# Minibinder design against a Fibrobacter phage baseplate plug family protein

The target is a phage baseplate plug family protein from Fibrobacter, possibly a single domain of it.

Target sequence: MLEIPFNPSISADQKFQVLIPEQMVITLRLLWNGRASAWFVTVSSDSGELGQFRLVERFPILREHKALSPIKGDIIVLPLSEGQGKPLSEYSALGDSWGMFWISPEELAEWEAANALG

Starting binder sequence: GPYITKGYKITARREGNTLIKTLENEKGEQVTNIIEYPGKTEAELNELARKILSAAVEFLRKRGINLSPETIEKLLKKLISQ

Predicted complex (target, then binder):
């Protein structure tokens, strides 16, 4: 899986494209919602906007859109270290205590199998 | 469990009003960020380029990768020169 670089200190509203190894171009707009204490990401492809998703710890955000998504794999927020860090509800946590990652379909299947607890 | 990313290499360039930054891991897998700033003056683009490079240096530092001042200067010249 590949970390998508993000630094919240640049702005509470950031838009950029990401080119990832599958020759996919993804447009991401990250917006801090102070009322919800969460980062929201608007995900777009060449085919248009897929939707706006709340970033939640250890949750693949595109899973309910896979039938309509031209995007291979998913986007997931995972911890960047084994130590205790800021909760994702803190503005500065994304990019510091938590990383935003692109995860391949194969890696996602492995991650889900490893984290499927009864 | 937590995930730790290692082995980043960085390249950077500017094409007109677009800043392009690529990070490469030890496996040779790349993530390229493409950031457009339409309607900005040359001075404004240079200031934004400095901010973005500073953020990238801090991003790498937090992941245990400390770029040399010489490498940082080379990257900056690719973003603000010509």
């Amino acid at each position: 899986m590949l970390e998508i670089p993000f630094n919240p200190s640049i702005s509470a509203d950031q838009k950029f494209q990401v080119l990832i190894p599958e020759q996919m171009v993804i447009t991401l707009r990250l917006l801090w919602n102070g009322r919800a204490s969460a980062w929201f990401v608007t995900v777009s492809s060449d085919s248009g906007e897929l939707g706006q998703f709340r970033l939640v710890e250890r949750f693949p955000i595109l899973r309910e859109h896979k039938a309509l998504s031209p995007i291979k794999g998913d986007i997931i927020v995972l911890p960047l270290s084994e130590g205790q860090g800021k909760p994702l509800s803190e503005y500065s946590a994304l990019g510091d205590s938590w990383g935003m990652f692109w995860i391949s379909p194969e890696e996602l299947a492995e991650w889900e199998a490893a984290n499927a607890l009864g | 469990g937590p995930y730790i990313t290692k082995g980043y290499k960085i390249t950077a360039r500017r094409e007109g009003n677009t800043l392009i930054k690529t990070l490469e891991n030890e496996k040779g897998e790349q993530v390229t960020n493409i950031i457009e700033y339409p309607g900005k003056t040359e001075a404004e683009l240079n200031e934004l380029a400095r901010k973005i490079l500073s953020a990238a240096v801090e991003f790498l530092r937090k992941r245990g990768i400390n770029l040399s001042p010489e490498t940082i200067e080379k990257l900056l010249k690719k973003l603000i020169s010509q």

Every structure and effect described here is a prediction, and none rests on a binding measurement.

Round 1. The binder mutation p.Lys62Arg alters a first-helix residue that forms a salt bridge with target Asp96. It is predicted to destabilize the complex, so the starting design remains the current lead. Arg62 loses the bridge and only grazes target Leu80. The binder shifts, making new contacts with target Leu19 and Pro21 but losing the backbone hydrogen bond from its Ile34 to target Gln17. Although the charge is conserved, the bulkier guanidinium group may fit this site less well.

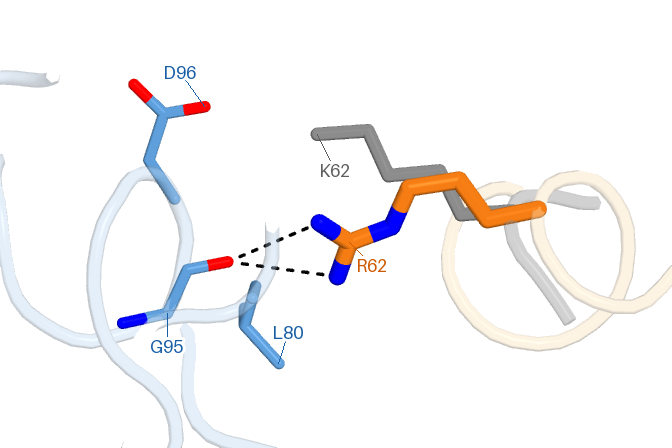
The site of p.Lys62Arg, with the old binder laid onto the new pose, shows the old side chain in gray, the new one in orange and target Leu80, Gly95 and Asp96 in blue. Each close-up shows one of several predicted models, with close polar atoms joined by dashes; the description keeps to bonds found in a majority of the models.

Round 2. In the same helix, p.Phe59Tyr adds a hydroxyl to a ring that rests against target Glu3 and Pro5. The prediction is a strongly destabilized complex, and the mutation is dropped. No reliable pose emerges. The ring may sit where a hydroxyl has neither room nor a hydrogen-bonding partner.

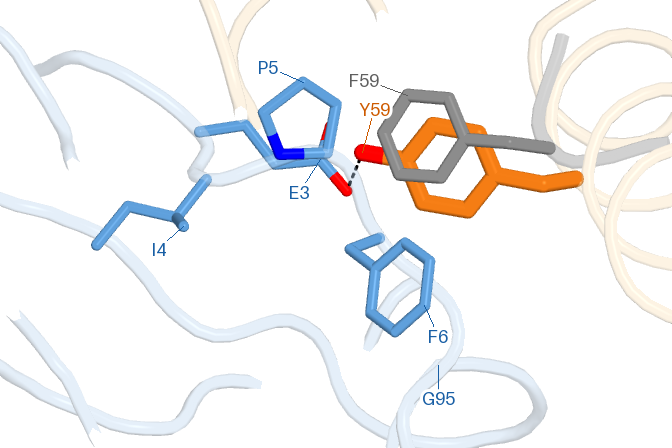
The site of p.Phe59Tyr is shown with target Glu3, Ile4, Pro5, Phe6 and Gly95.

Round 3. This round combines p.Ile4Met, at a loop residue that brushes target Leu80, with p.Tyr8Phe, at a first-strand residue that brushes target Glu3. Together they are predicted to destabilize the complex, and neither is kept. The binder's placement becomes uncertain. Such faint original contacts do not explain the loss, and the two effects cannot be separated.

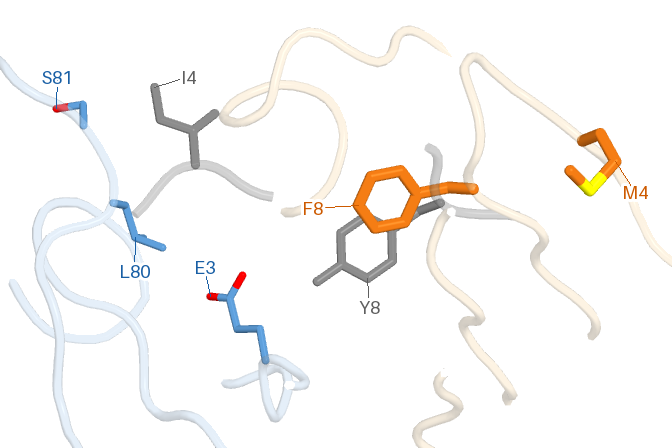
The p.Ile4Met and p.Tyr8Phe variant is laid onto the earlier pose beside target Glu3, Leu80 and Ser81.

Round 4. The mutation p.Arg63Met replaces a first-helix residue that forms a salt bridge with target Glu3 and a hydrogen bond to the backbone of target Gly95. A less stable complex is predicted, leaving the current lead in place. The variant has no dependable pose. Methionine is long but has neither a charge nor a side-chain hydrogen-bond donor, which probably leaves both partners unserved.

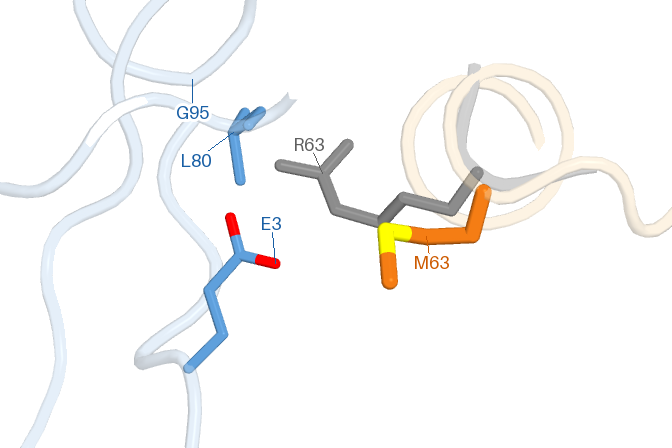
The p.Arg63Met variant is laid onto the earlier pose near target Glu3, Leu80 and Gly95.

Round 5. With p.Ile52Val, a first-helix residue that has no consistent target contact loses one carbon. This is predicted to stabilize the complex greatly, and the variant becomes the current lead. Val52 itself only skims target Ile10. Elsewhere, binder Tyr3 gains packing against target Pro79 and Phe101, and binder Ala55 gains a backbone hydrogen bond to target Asn7. The smaller side chain may let the binder settle more snugly, an indirect effect.

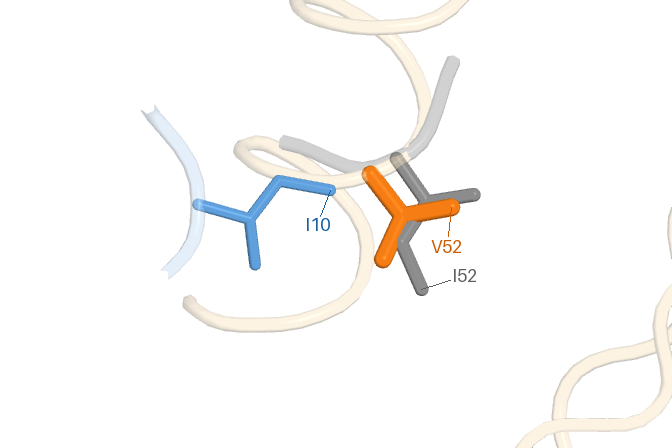
The site of p.Ile52Val is shown with target Ile10.

Round 6. Next come p.Tyr8His, at the strand position that lightly touches target Glu3, and p.Ile65Val, at a loop position with no lasting target contact. The pair is predicted to stabilize the complex, and both join Val52 in the current lead. Neither new residue holds a contact with the target, but Asn33, in the binder's third strand, now packs against target Phe16. A small adjustment within the binder could be responsible, though neither mutation can be credited alone.

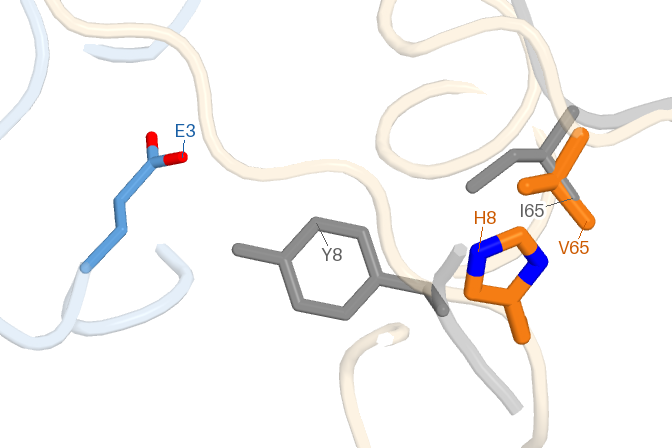
The p.Tyr8His and p.Ile65Val variant is shown with target Glu3.

Round 7. Here p.Lys62Arg is paired with p.Lys74Ala. Lys62 both packs against target Asp96 and forms a salt bridge with it, while Lys74, in the second helix, has no regular target contact. Strong destabilization of the complex is predicted, and both mutations are discarded. Arg62 keeps the packing and the bridge, and Ala74 makes no steady contact, so these contacts offer no explanation.

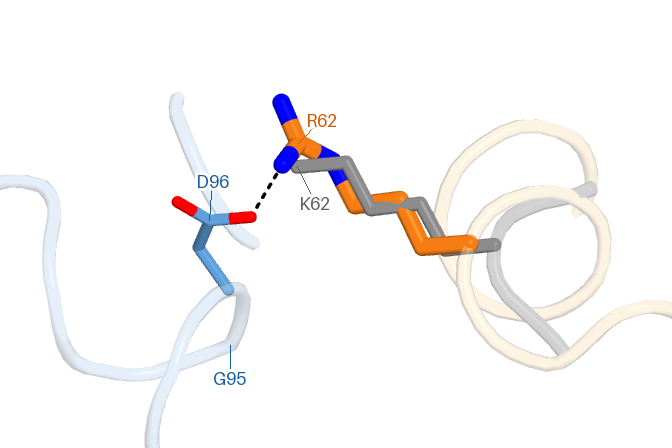
The p.Lys62Arg mutation of round 7 is shown with target Gly95 and Asp96.

Round 8. The mutation p.Tyr37Phe, at a loop residue with no sustained target contact, accompanies p.Lys62Arg at the partner of target Asp96. The complex is predicted to be much less stable, so the current lead stands. Phe37 likewise stays off the target, and Arg62 lies against Asp96 without a salt bridge. Losing the bridge may contribute, but round 7 fares poorly with it intact.

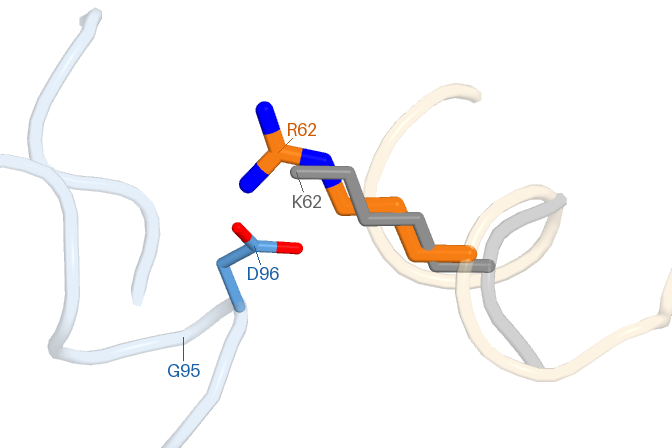
The p.Lys62Arg mutation of round 8 is shown with target Gly95 and Asp96.

Round 9. Now p.Lys62Arg is made alone in the current lead, again replacing the lysine paired with target Asp96. It is predicted to destabilize the complex severely and is not kept. The salt bridge and packing survive, and binder Ile34 and Val52 gain packing on target Gln17 and Ile10, respectively. However, binder Ala55 loses its packing on Ile10, and binder Arg63 loses its hydrogen bond to target Gly95. Arginine at 62 is enough to cause a loss, perhaps because its bulk disturbs how the helix sits whether or not the bridge forms.

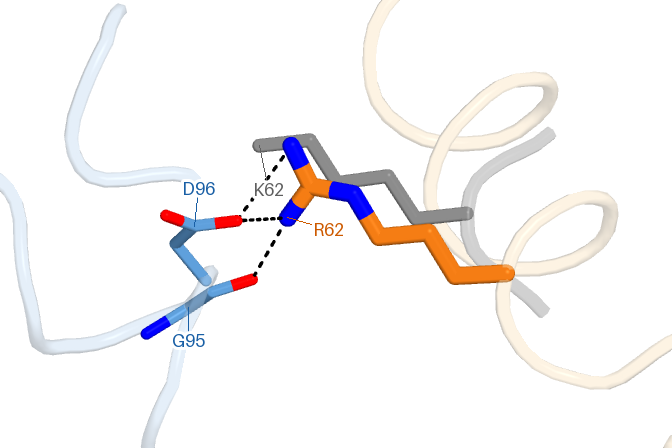
The p.Lys62Arg mutation of round 9 is shown with target Gly95 and Asp96.

Round 10. In the binder's third strand, p.Thr32Val changes a residue whose backbone hydrogen-bonds to that of target Leu19. A large drop in complex stability is predicted, and threonine stays. Val32 keeps the bond and adds packing against Leu19, but binder Asn33 loses target Phe16 and binder Arg63 loses its bond to target Gly95. Swapping a hydroxyl for a methyl may nudge the paired strands, costing more than the new hydrophobic contact returns.

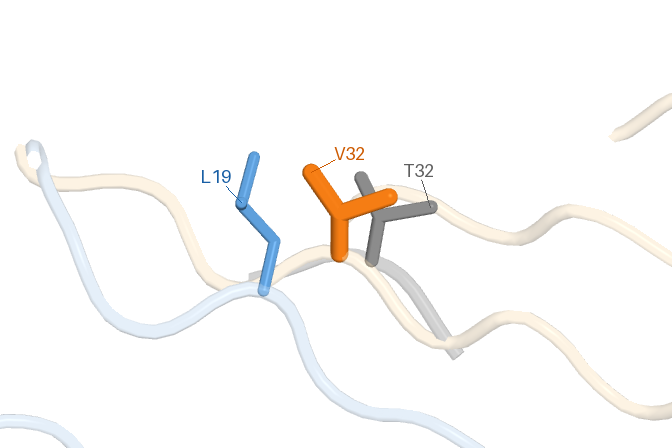
The site of p.Thr32Val is shown with target Leu19.

Round 11. The mutations are p.Asn33Thr, at a strand residue lying against target Pro5 and Phe16, and p.Phe59Met, at the ring lying against target Glu3 and Pro5. They are predicted to destabilize the complex heavily, and neither is carried forward. Thr33 retains its packing and adds a hydrogen bond to the Pro5 backbone, while Met59 contacts target Gly95 instead of Glu3 and Pro5. The pose moves: binder Lys21 and Leu23 gain contacts, but binder Pro2 leaves target Ser81 and Glu82, and binder Tyr3 leaves target Met1. Loss of the flat ring is a plausible cause, although Thr33 may share in it.

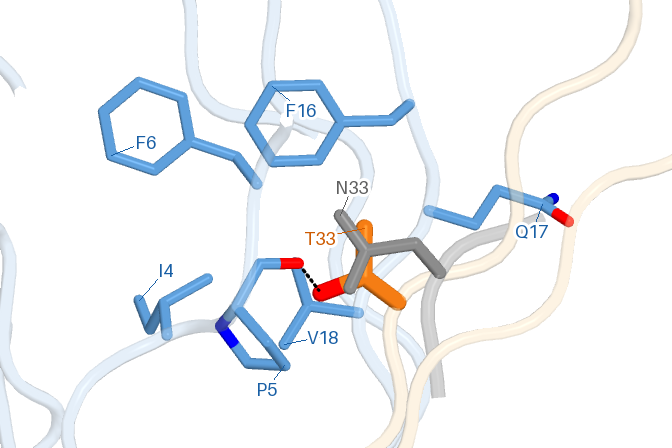
The site of p.Asn33Thr is shown with target Ile4, Pro5, Phe6, Phe16, Gln17 and Val18.

Round 12. Two first-helix residues change: p.Ala55Ser affects the packing against target Asn7 and Ile10, and p.Arg63His affects the links to target Glu3 and Gly95. The result is a predicted sharp destabilization of the complex, and the current lead is unchanged. No trustworthy pose is found. Serine brings a polar group next to hydrophobic Ile10, and histidine is shorter than arginine and usually neutral, so either could be responsible.

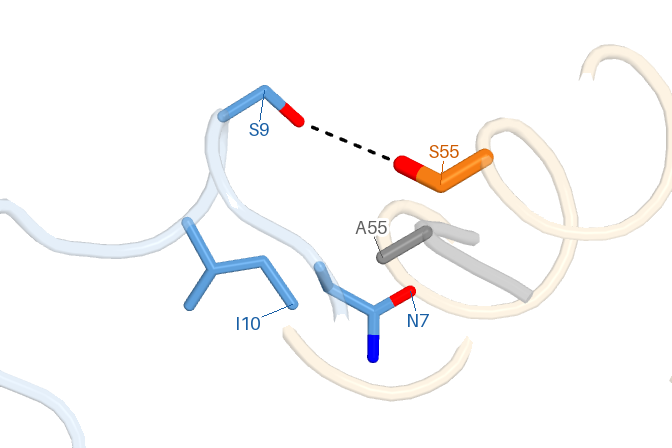
The site of p.Ala55Ser is shown with target Asn7, Ser9 and Ile10.

Round 13. This round joins p.Tyr3Trp with p.Phe59Val. Tyr3, in the binder's N-terminal loop, nestles against target Met1, Leu78, Pro79 and Phe101 and shares a backbone hydrogen bond with Pro79, while Phe59 covers target Glu3 and Pro5. The pair is predicted to leave the complex far less stable and is set aside. The binder cannot be placed with confidence. Tryptophan may overfill its site and valine may underfill its own, but neither is tested separately.

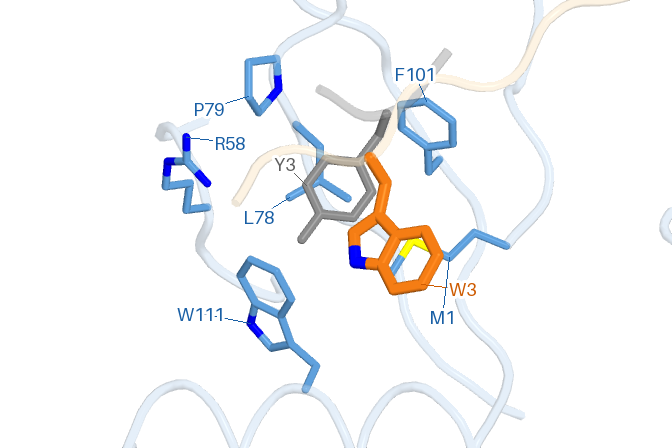
The p.Tyr3Trp variant is laid onto the earlier pose among target Met1, Arg58, Leu78, Pro79, Phe101 and Trp111.

Round 14. The mutation p.Ile4Val shortens the loop residue that grazes target Leu80, and p.Arg63Leu replaces the partner of target Glu3 and Gly95. Marked destabilization of the complex is predicted, so both are dropped. The pose is unresolved. Like methionine, leucine cannot supply arginine's polar interactions, a likely cause that does not exclude a part for Val4.

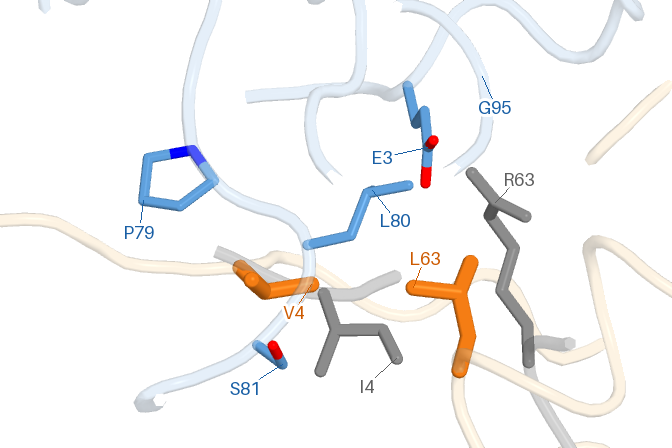
The sites of p.Arg63Leu and p.Ile4Val are shown with target Glu3, Pro79, Leu80, Ser81 and Gly95.

Round 15. Here p.Pro2Tyr changes a loop residue resting on target Leu80, Ser81 and Glu82, and p.Gln30Val changes a third-strand residue that only brushes target Leu2, Leu19 and Pro21. This combination is predicted to destabilize the complex greatly and is not adopted. Tyr2 packs against target Pro79 instead, while binder Tyr3 loses its packing there and binder Asn33 loses target Phe16. Val30 still makes only glancing contacts. The new ring may displace Tyr3, though the effect of Val30 is not isolated.

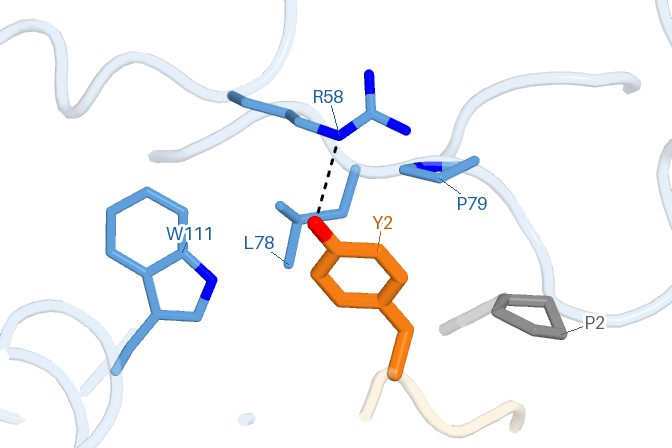
The site of p.Pro2Tyr, with the old binder laid onto the new pose, is shown with target Arg58, Leu78, Pro79 and Trp111.

Round 16. On its own, p.Arg63His replaces the arginine that links target Glu3 and Gly95. The complex is predicted to lose a great deal of stability, and arginine is retained. His63 hydrogen-bonds to Glu3, but the salt bridge and the Gly95 bond are gone. Binder Pro2, Tyr3 and Asn33 also lose interactions with target Ser81, Pro79 and Phe16, respectively. As with methionine and leucine, the likely shortfall is the lack of a long, positively charged donor.

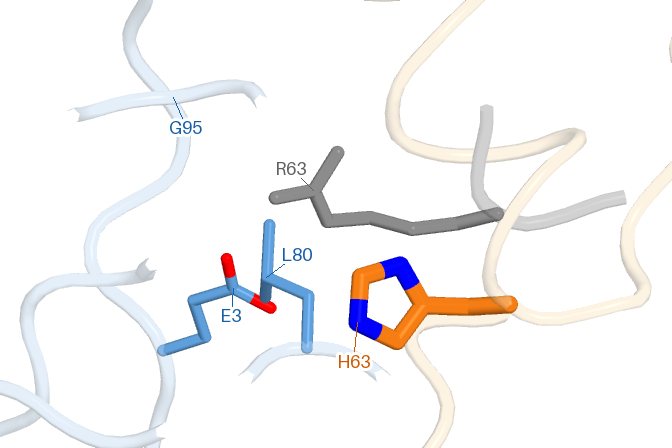
The site of p.Arg63His is shown with target Glu3, Leu80 and Gly95.

Round 17. The mutation p.Leu48Lys puts a charge at a first-helix position with no persistent target contact. It is predicted to destabilize the complex substantially, and the current lead holds. Lys48 makes no steady contact either, yet binder Tyr3 loses target Phe101 and binder Asn33 loses target Phe16. Leucine may support the binder's own hydrophobic packing, but the interface contacts do not reveal the cause.

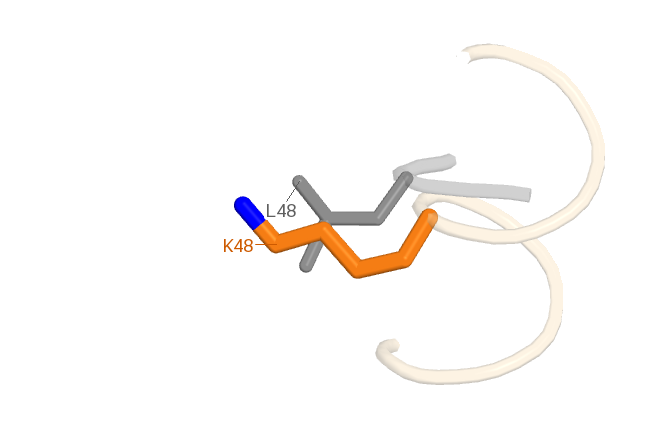
The site of p.Leu48Lys is shown, with no target residue close enough to be drawn.

The best design overall comes from round 6 and carries p.Tyr8His, p.Ile52Val and p.Ile65Val. Its complex is predicted to be far more stable than the starting one, and its interface is modelled with confidence.

Final binder sequence: GPYITKGHKITARREGNTLIKTLENEKGEQVTNIIEYPGKTEAELNELARKVLSAAVEFLRKRGVNLSPETIEKLLKKLISQ

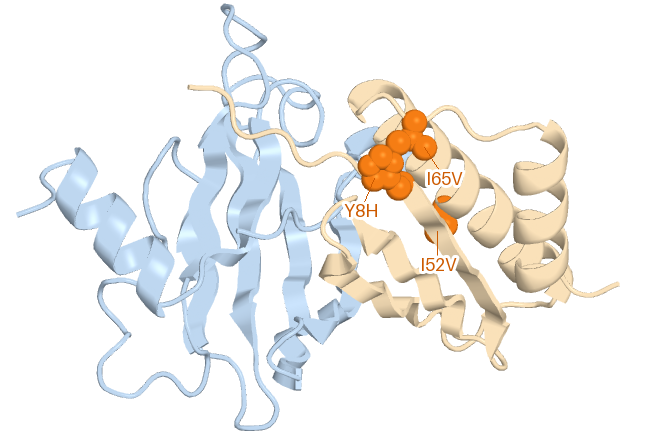
The whole final complex is shown with the target in pale blue, the binder in pale orange and the side chains that differ from the start as orange spheres.

Against this target, the predictions favor a binder strand that pairs through the backbones of Thr32 and Ile34 with target Leu19 and Gln17, with threonine preferred to valine at 32. Nearby, binder Leu23, Val31 and Asn33 cover a largely hydrophobic patch formed by target Leu2, Pro5 and Phe16. Along the first helix, they favor phenylalanine at 59 over target Glu3 and Pro5, lysine at 62 for target Asp96, and arginine at 63 for target Glu3 and the Gly95 backbone. Small Ala55 against target Asn7 and Ile10, Pro2 on target residues 80 to 82, and aromatic Tyr3 against target Met1, Leu78, Pro79 and Phe101 complete the interface, although their replacements are tested only in pairs.

The predictions argue against tyrosine at 59, arginine at 62, uncharged replacements at 63 and lysine at 48, and an added contact does not by itself mean a gain. The predicted gains come from smaller side chains at positions that hardly meet the target, most clearly valine at 52, with the main contact residues left intact.